# Shaping a minibinder against ribulose-phosphate 3-epimerase

A leucine projects from a surface helix of ribulose-phosphate 3-epimerase, offering a greasy foothold between a lysine and a glutamate. A helical minibinder of 67 residues is modelled over this patch.

Target sequence: MKDLVSASLLGCDLADLKNEIESIEKAGADWLHCDVMDGVFVNNISFGTPVLKCVKKAAGIPLDTHLMITDPIRYIDDYAELGSDMITFHLEAASDPQAVIDKIHAHGKSAGISIKPGTPVSAVKPYLESVDMVLVMTVEPGFGGQKFNPDTLEKISEIRYLLDSMGRPQVDIEVDGGINGQTVKLCREAGANVFVSGTYIFGVEDRKAAVKSLK

Starting binder: RLMDALAALSPEERRRNRRGWRLYLEYGRNGGDVTDDEPRAIVRGAKILAAARRDGLTDDDISDFFR

This is the structural model for those sequences.
Amino acid sequence: MKDLVSASLLGCDLADLKNEIESIEKAGADWLHCDVMDGVFVNNISFGTPVLKCVKKAAGIPLDTHLMITDPIRYIDDYAELGSDMITFHLEAASDPQAVIDKIHAHGKSAGISIKPGTPVSAVKPYLESVDMVLVMTVEPGFGGQKFNPDTLEKISEIRYLLDSMGRPQVDIEVDGGINGQTVKLCREAGANVFVSGTYIFGVEDRKAAVKSLK
Amino acid sequence: RLMDALAALSPEERRRNRRGWRLYLEYGRNGGDVTDDEPRAIVRGAKILAAARRDGLTDDDISDFFR
């Protein structure tokens, strides 16, 4: 399983977005993680479609779009057409998660499904046959500066076990929240292979070294 | 269930699980740093906690077992 770094653009200097994207791509980031927040599902608002258009224009690597919005099916067309490559929605936000997955796939895009720290693996299990990625939130979504929640490690391992048992070992497991050079080792040991990181990789002078520490 | 599985461990396995449990609690409770040599132990502790929650056990029940 190839380890990938998804660089969370919320961690960069948004006043200098184009240069920040170029810098982190040169540092070895594999995806750009685009957090979309609606102020209802989470207590913050970010990365509407006009901003993501600018991200897409500057990007030389795939867009990993993370929808933290209520009723995400409403926006699948928009974010797929804008050029998102992976579109992840929250299980807890969708009345019909399978319909969301199907709509993402109808655009020829990869579909991810996310769960919060408190959401049991049993709730996501029915969708593991359909998704291309599972995002296990390792902090509550929508809040910056939270410490990694070690209670989520067993969920990562259980999901990897289920995917392997189903003959679907290619499905990515992504983690987001408090990922740094130390917590990445825990997540990798548990079975994650895609690591979202923001300030840890953007907030340093040697971004290449920081990105390398997550691989 | 969990307690039966823990009771069946070899002495070496019991020591690894005890260490994992203590490191996991220290990491989560005190925000301690992970060293390069400890991720397997901490992940083992996380699995113990998850199993304890499924069985309706408290942290103290597990800590008492390892005392």

The leucine is the target's Leu186, and the binder's Tyr27, Val34, Pro39, Ile42 and Val43 gather around it. Binder helix 3 also sets Ala46 against target Leu153 and pairs Asp36 with target Lys185. Throughout, residues numbered up to 67 belong to the binder, and higher numbers to the target.

All structures and outcomes are computed rather than measured, so stronger and weaker describe how a structure prediction model rates each variant's interface. Each step changes the incumbent, the best design so far, and is compared with it.

## Helix 3 and the target's glutamates

What does K47Y do on binder helix 3? The modelled interaction gets weaker. Lys47 only grazes target Ser157, and the tyrosine variant cannot be placed reliably, so the contacts leave the loss unexplained.

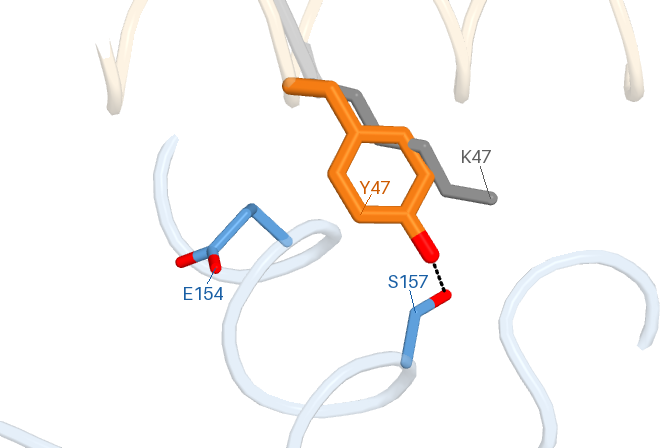
K47Y near target Glu154 and Ser157, with the old side chain gray, the new one orange and the target's residues blue. These views use one predicted model apiece and draw its polar contacts as dashes; the text follows the consensus of the predictions, so the two can differ.

Does R40K, one positive side chain for another, matter? The modelled interaction stays about the same. Lysine rests against target Glu189, which arginine only brushes, while binder Pro39 loses its packing on Leu186. The starting design remains the incumbent.

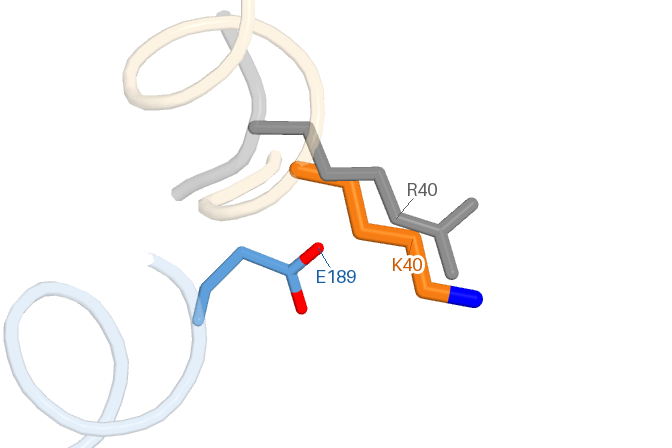
R40K beside target Glu189.

What happens when L49G removes a side chain altogether? The modelled interaction becomes much stronger, and this variant is the new incumbent. Leu49 has no steady target contact, and glycine hardly reaches Glu154.

The gains appear elsewhere: binder Tyr24 now lies against Glu154 and hydrogen-bonds to it, and Asp37 forms a salt bridge with target Lys185. Removing the leucine probably lets the binder settle into a position where these groups can meet.

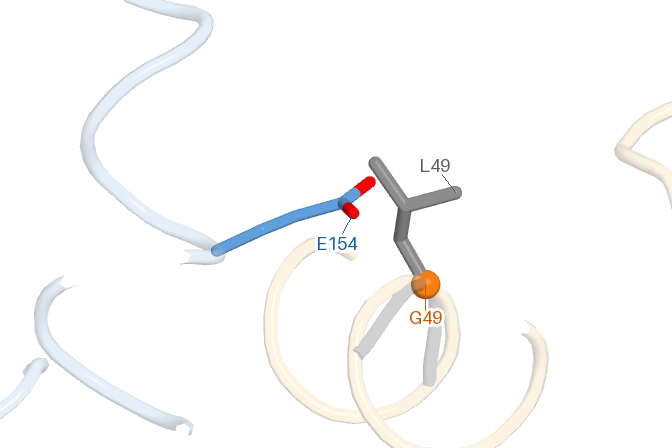
L49G near target Glu154, with the old binder laid onto the new pose.

How does the pair R40K/A50I fare? It makes the modelled interaction much weaker, leaving no dependable pose. In the incumbent, Arg40 lies against target Glu189 and Ala50 against Glu154. Since R40K is tolerated in the starting design, crowding by the branched isoleucine is the likelier cause, though this step does not isolate it.

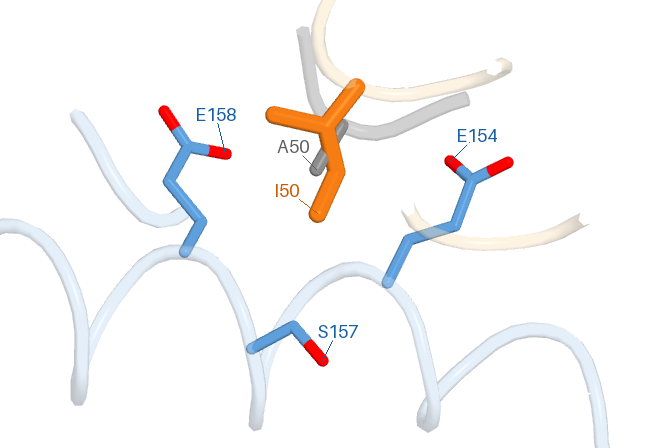
A50I among target Glu154, Ser157 and Glu158.

What if G49Y puts an aromatic ring where the glycine sits? The modelled interaction weakens. Tyr49 and Ala46 gain packing on target Glu154, but Tyr24 loses its hydrogen bond there, and Tyr27 comes away from target Phe148 and Leu153. As with leucine, bulk at position 49 seems to keep helix 2 from seating well.

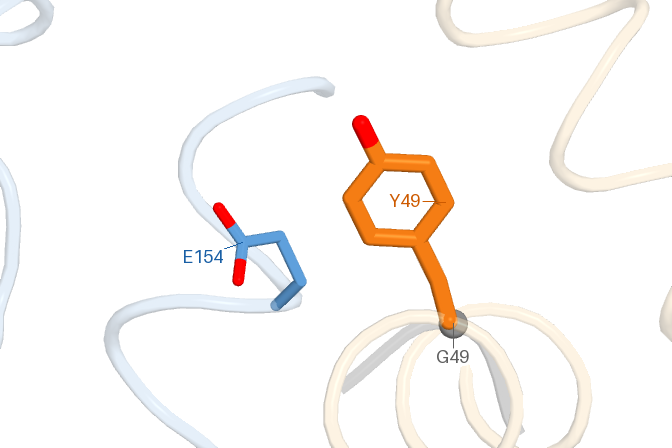
G49Y beside target Glu154.

What follows from G31K/A46M, which enlarges a loop residue and a helix 3 residue? The result is a much weaker modelled interaction. Gly31 skims target Phe148 and Pro150, whereas lysine skims only Pro150. Met46 keeps alanine's contact with Leu153 and extends to Glu154 and Ser157.

Although Arg40 gains a salt bridge to Glu189, packing is lost between Tyr24 and Glu154, Tyr27 and Phe148, and Arg54 and Glu158. Methionine may wedge the surfaces apart, but the lysine could share the blame.

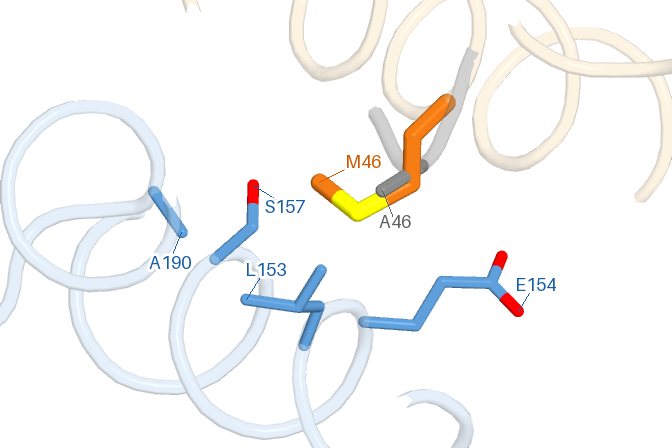
A46M among target Leu153, Glu154, Ser157 and Ala190.

How does a short, neutral amide do in K47N? The modelled interaction is much weaker, and the binder's placement becomes uncertain. Lys47 makes only glancing contact with target Ser157 and Glu189. Both asparagine and tyrosine remove a positive charge near an acidic surface, which may matter more than those light contacts suggest.

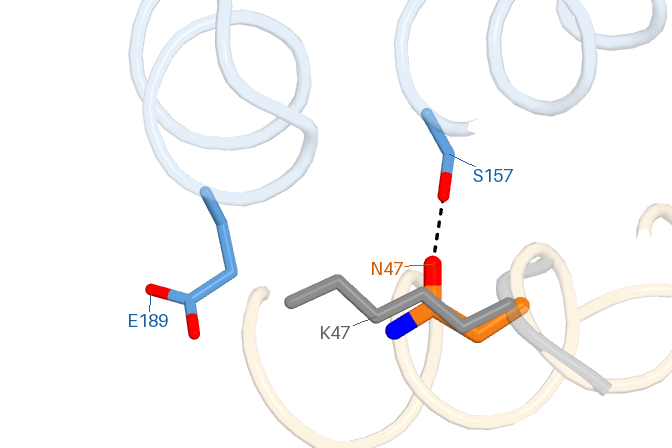
K47N near target Ser157 and Glu189.

What does R53V/R54Q do farther along helix 3? It weakens the modelled interaction greatly, and no reliable pose emerges. Arg53 forms a salt bridge with target Glu154, while Arg54 pairs with Glu158 and leans on Tyr161. Neither valine nor glutamine can supply a charge, a plausible reason for the loss, though their shares cannot be separated.

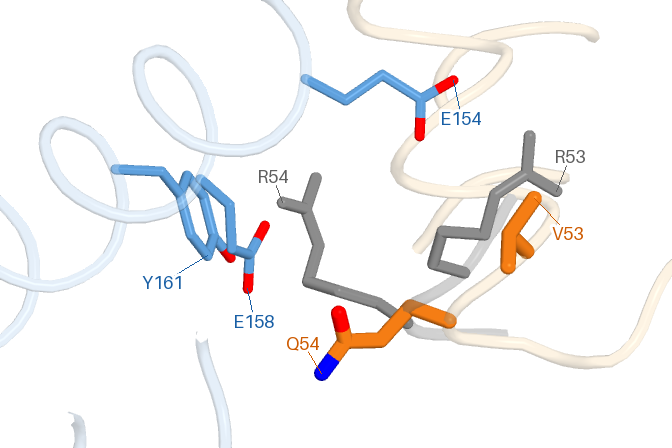
R53V/R54Q near target Glu154, Glu158 and Tyr161, with the variant laid onto the earlier design's pose.

## Around Leu186, Glu189 and Leu153

Can histidine stand in for arginine in R40H? The modelled interaction gets weaker. His40 still packs against target Glu189 and even adds a hydrogen bond, but Asp37 loses its bridge to Lys185 and Pro39 slips off Leu186. Histidine is shorter and mostly uncharged, so it may suit this glutamate less well than arginine or lysine.

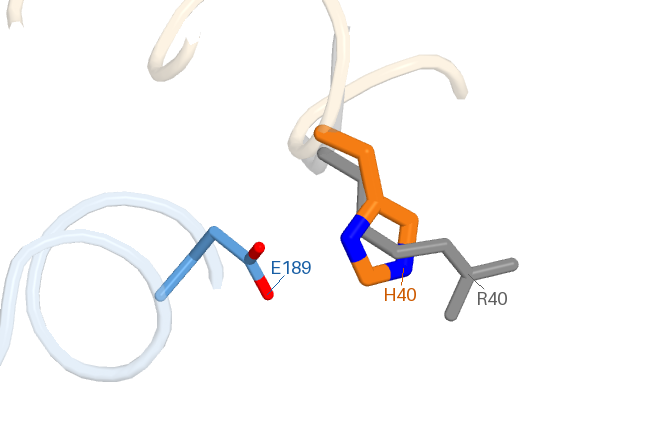
R40H beside target Glu189.

What is the effect of I42S, which brings in a small polar side chain? The modelled interaction weakens sharply. Ile42 nestles against target Leu186, whereas the serine variant has no trustworthy placement. Serine probably leaves a gap in the hydrophobic cluster covering that leucine.

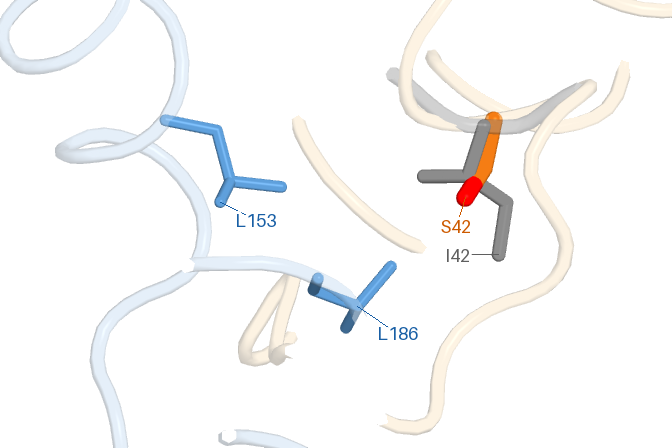
I42S near target Leu153 and Leu186, with the variant laid onto the earlier design's pose.

How does K47R compare? The modelled interaction is essentially unchanged, so the incumbent keeps Lys47. Arginine replaces lysine's faint contacts with a hydrogen bond to the backbone of target Glu189. Taken with tyrosine and asparagine, this suggests that a long, positive side chain matters here more than that particular bond.

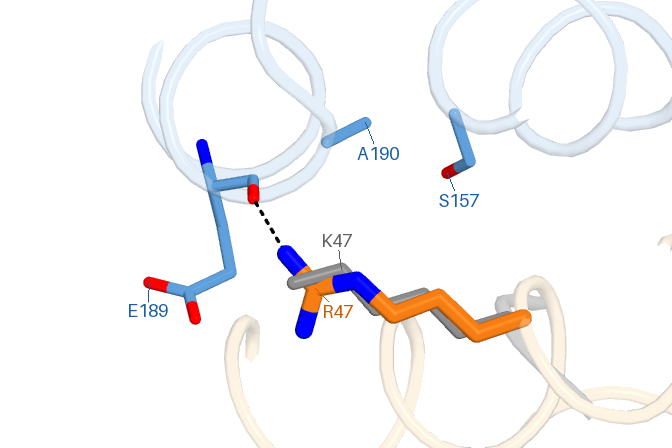
K47R near target Ser157, Glu189 and Ala190.

What does A50M do on its own? It gives a much weaker modelled interaction, with no convincing pose. Alanine's methyl group already meets target Glu154. Flexible methionine fares poorly, as does the earlier variant carrying isoleucine, which implies that there is little spare room here.

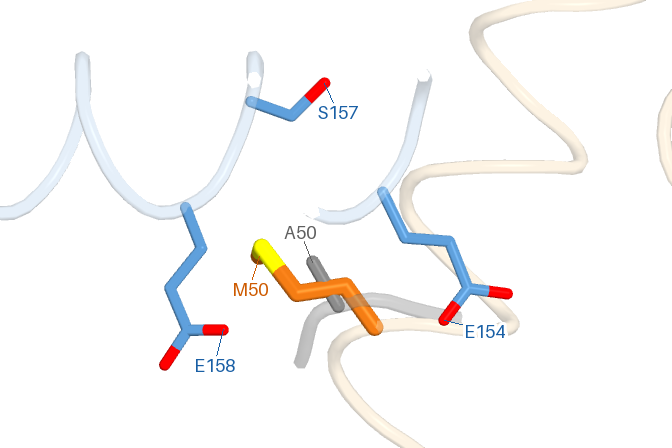
A50M among target Glu154, Ser157 and Glu158.

How does the design respond to R40P? The modelled interaction becomes far weaker, and the binder cannot be positioned with confidence. Proline lacks the reach and charge that Arg40 offers target Glu189. It also has no backbone amide hydrogen and may distort helix 3.

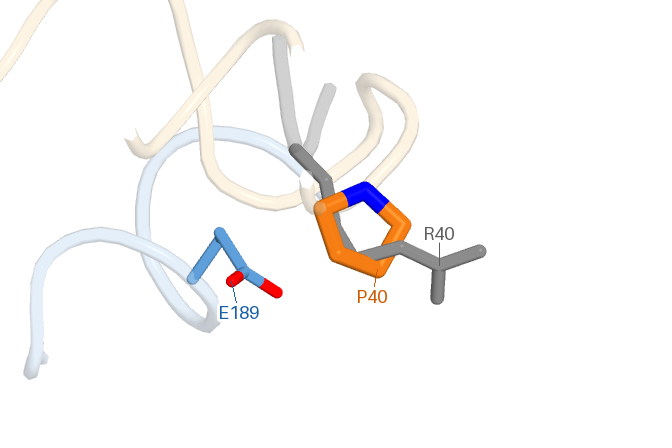
R40P near target Glu189, with the variant laid onto the earlier design's pose.

What comes of D37A/A46K, which removes a negative charge and adds a positive one? The modelled interaction is far weaker, and the pose is uncertain. Ala37 cannot keep aspartate's salt bridge to target Lys185, and Lys46 puts a long, charged chain where a methyl group meets Leu153. Either could hurt, although both variants that enlarge position 46 do badly.

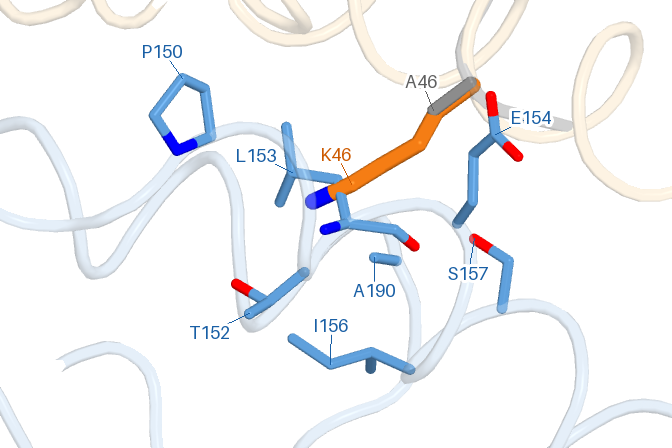
A46K near target Pro150, Leu153, Glu154 and Ser157, with the variant laid onto the earlier design's pose.

## The binder's loop and its flanks

What does G28K/V34F do on helix 2 and the loop after it? The modelled interaction gets stronger, and both changes join the incumbent. Lys28 rests on target Pro150, which glycine scarcely reaches. Where Val34 only brushes Gln182, Phe34 spreads across Gln182, Lys185 and Leu186, and its backbone hydrogen-bonds to Gln182.

Nearby, Asp36 replaces Asp37 as the partner of Lys185, and Arg40 bridges to Glu189. Asp33 trades a salt bridge with Lys147 for packing on Gln182, and Tyr27 leaves Leu153. Both larger side chains appear to fill open space at the rim, but neither earns the credit alone.

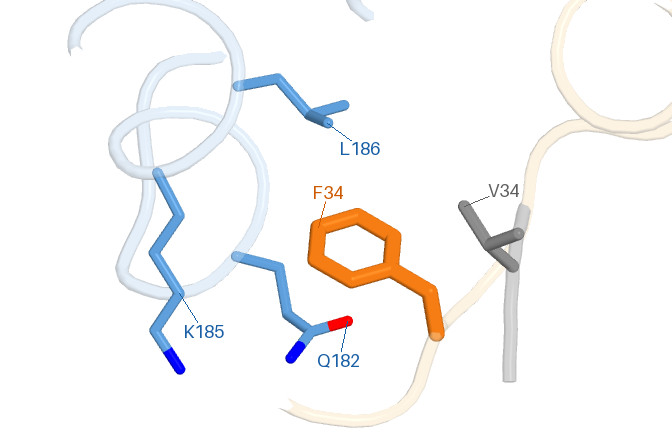
V34F near target Gln182, Lys185 and Leu186, with the old binder laid onto the new pose.

What happens with F34V/G49A, which leaves Lys28 in place? The modelled interaction weakens. Val34 falls back to a light touch on target Gln182, while Ala49 packs against Glu154. Lys28 gains a bridge to Glu154, Asp33 returns from Gln182 to Lys147, Tyr27 shifts from Phe148 to Leu153, and Asp36 loses Lys185. This fits a useful role for the phenylalanine, though the added methyl at position 49 may also cost something.

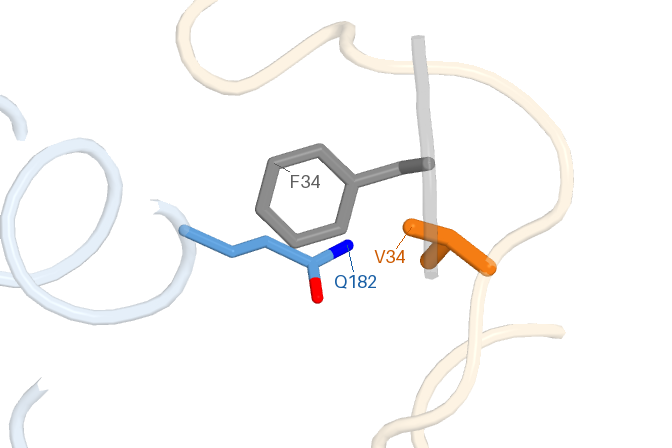
F34V near target Gln182, with the old binder laid onto the new pose.

What does P39A do early in helix 3? It strengthens the modelled interaction and is carried forward. Pro39 sits against target Lys185, whereas alanine only skims Lys185, Leu186 and Glu189, and Arg40 loses its salt bridge. The contacts do not explain the gain; alanine may simply support the helix better.

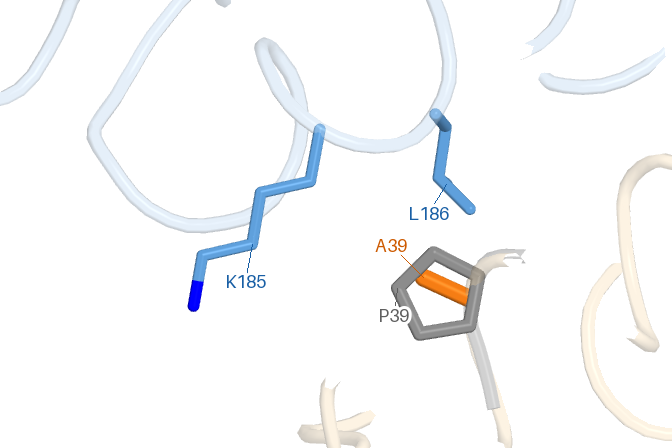
P39A beside target Lys185 and Leu186.

## What this target wants

The best design carries G28K/V34F/P39A/L49G. Its interface is predicted with confidence, and its modelled interaction is much stronger than that of the start.

Final binder: RLMDALAALSPEERRRNRRGWRLYLEYKRNGGDFTDDEARAIVRGAKIGAAARRDGLTDDDISDFFR

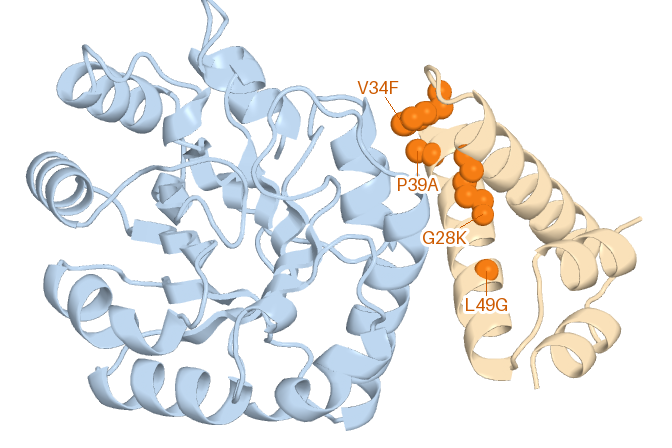
The final complex, with the target pale blue, the binder pale orange and the side chains that differ from the start as orange spheres.

The predictions favor a hydrophobic cover for target Leu186, made of binder Tyr27, Phe34, Ile42 and Val43. Near target Leu153 and Glu154 they favor small residues, alanine at 46 and 50 and glycine at 49, with Tyr24 reaching in to hydrogen-bond to Glu154. Alanine is also preferred to proline at 39.

Around this centre they favor complementary charges: Lys28 for target Asp151, Asp36 for Lys185, Arg53 for Glu154, Arg54 for Glu158, and lysine or arginine at 40 and 47 near Glu189. Binder Asp59 remains close to the like-charged Glu154, a possible liability that no step tests.

They disfavor bulk at 49 and 50, and probably at 46, as well as serine at 42, proline at 40 and the loss of positive charge along helix 3, even when the replacement adds a contact of its own.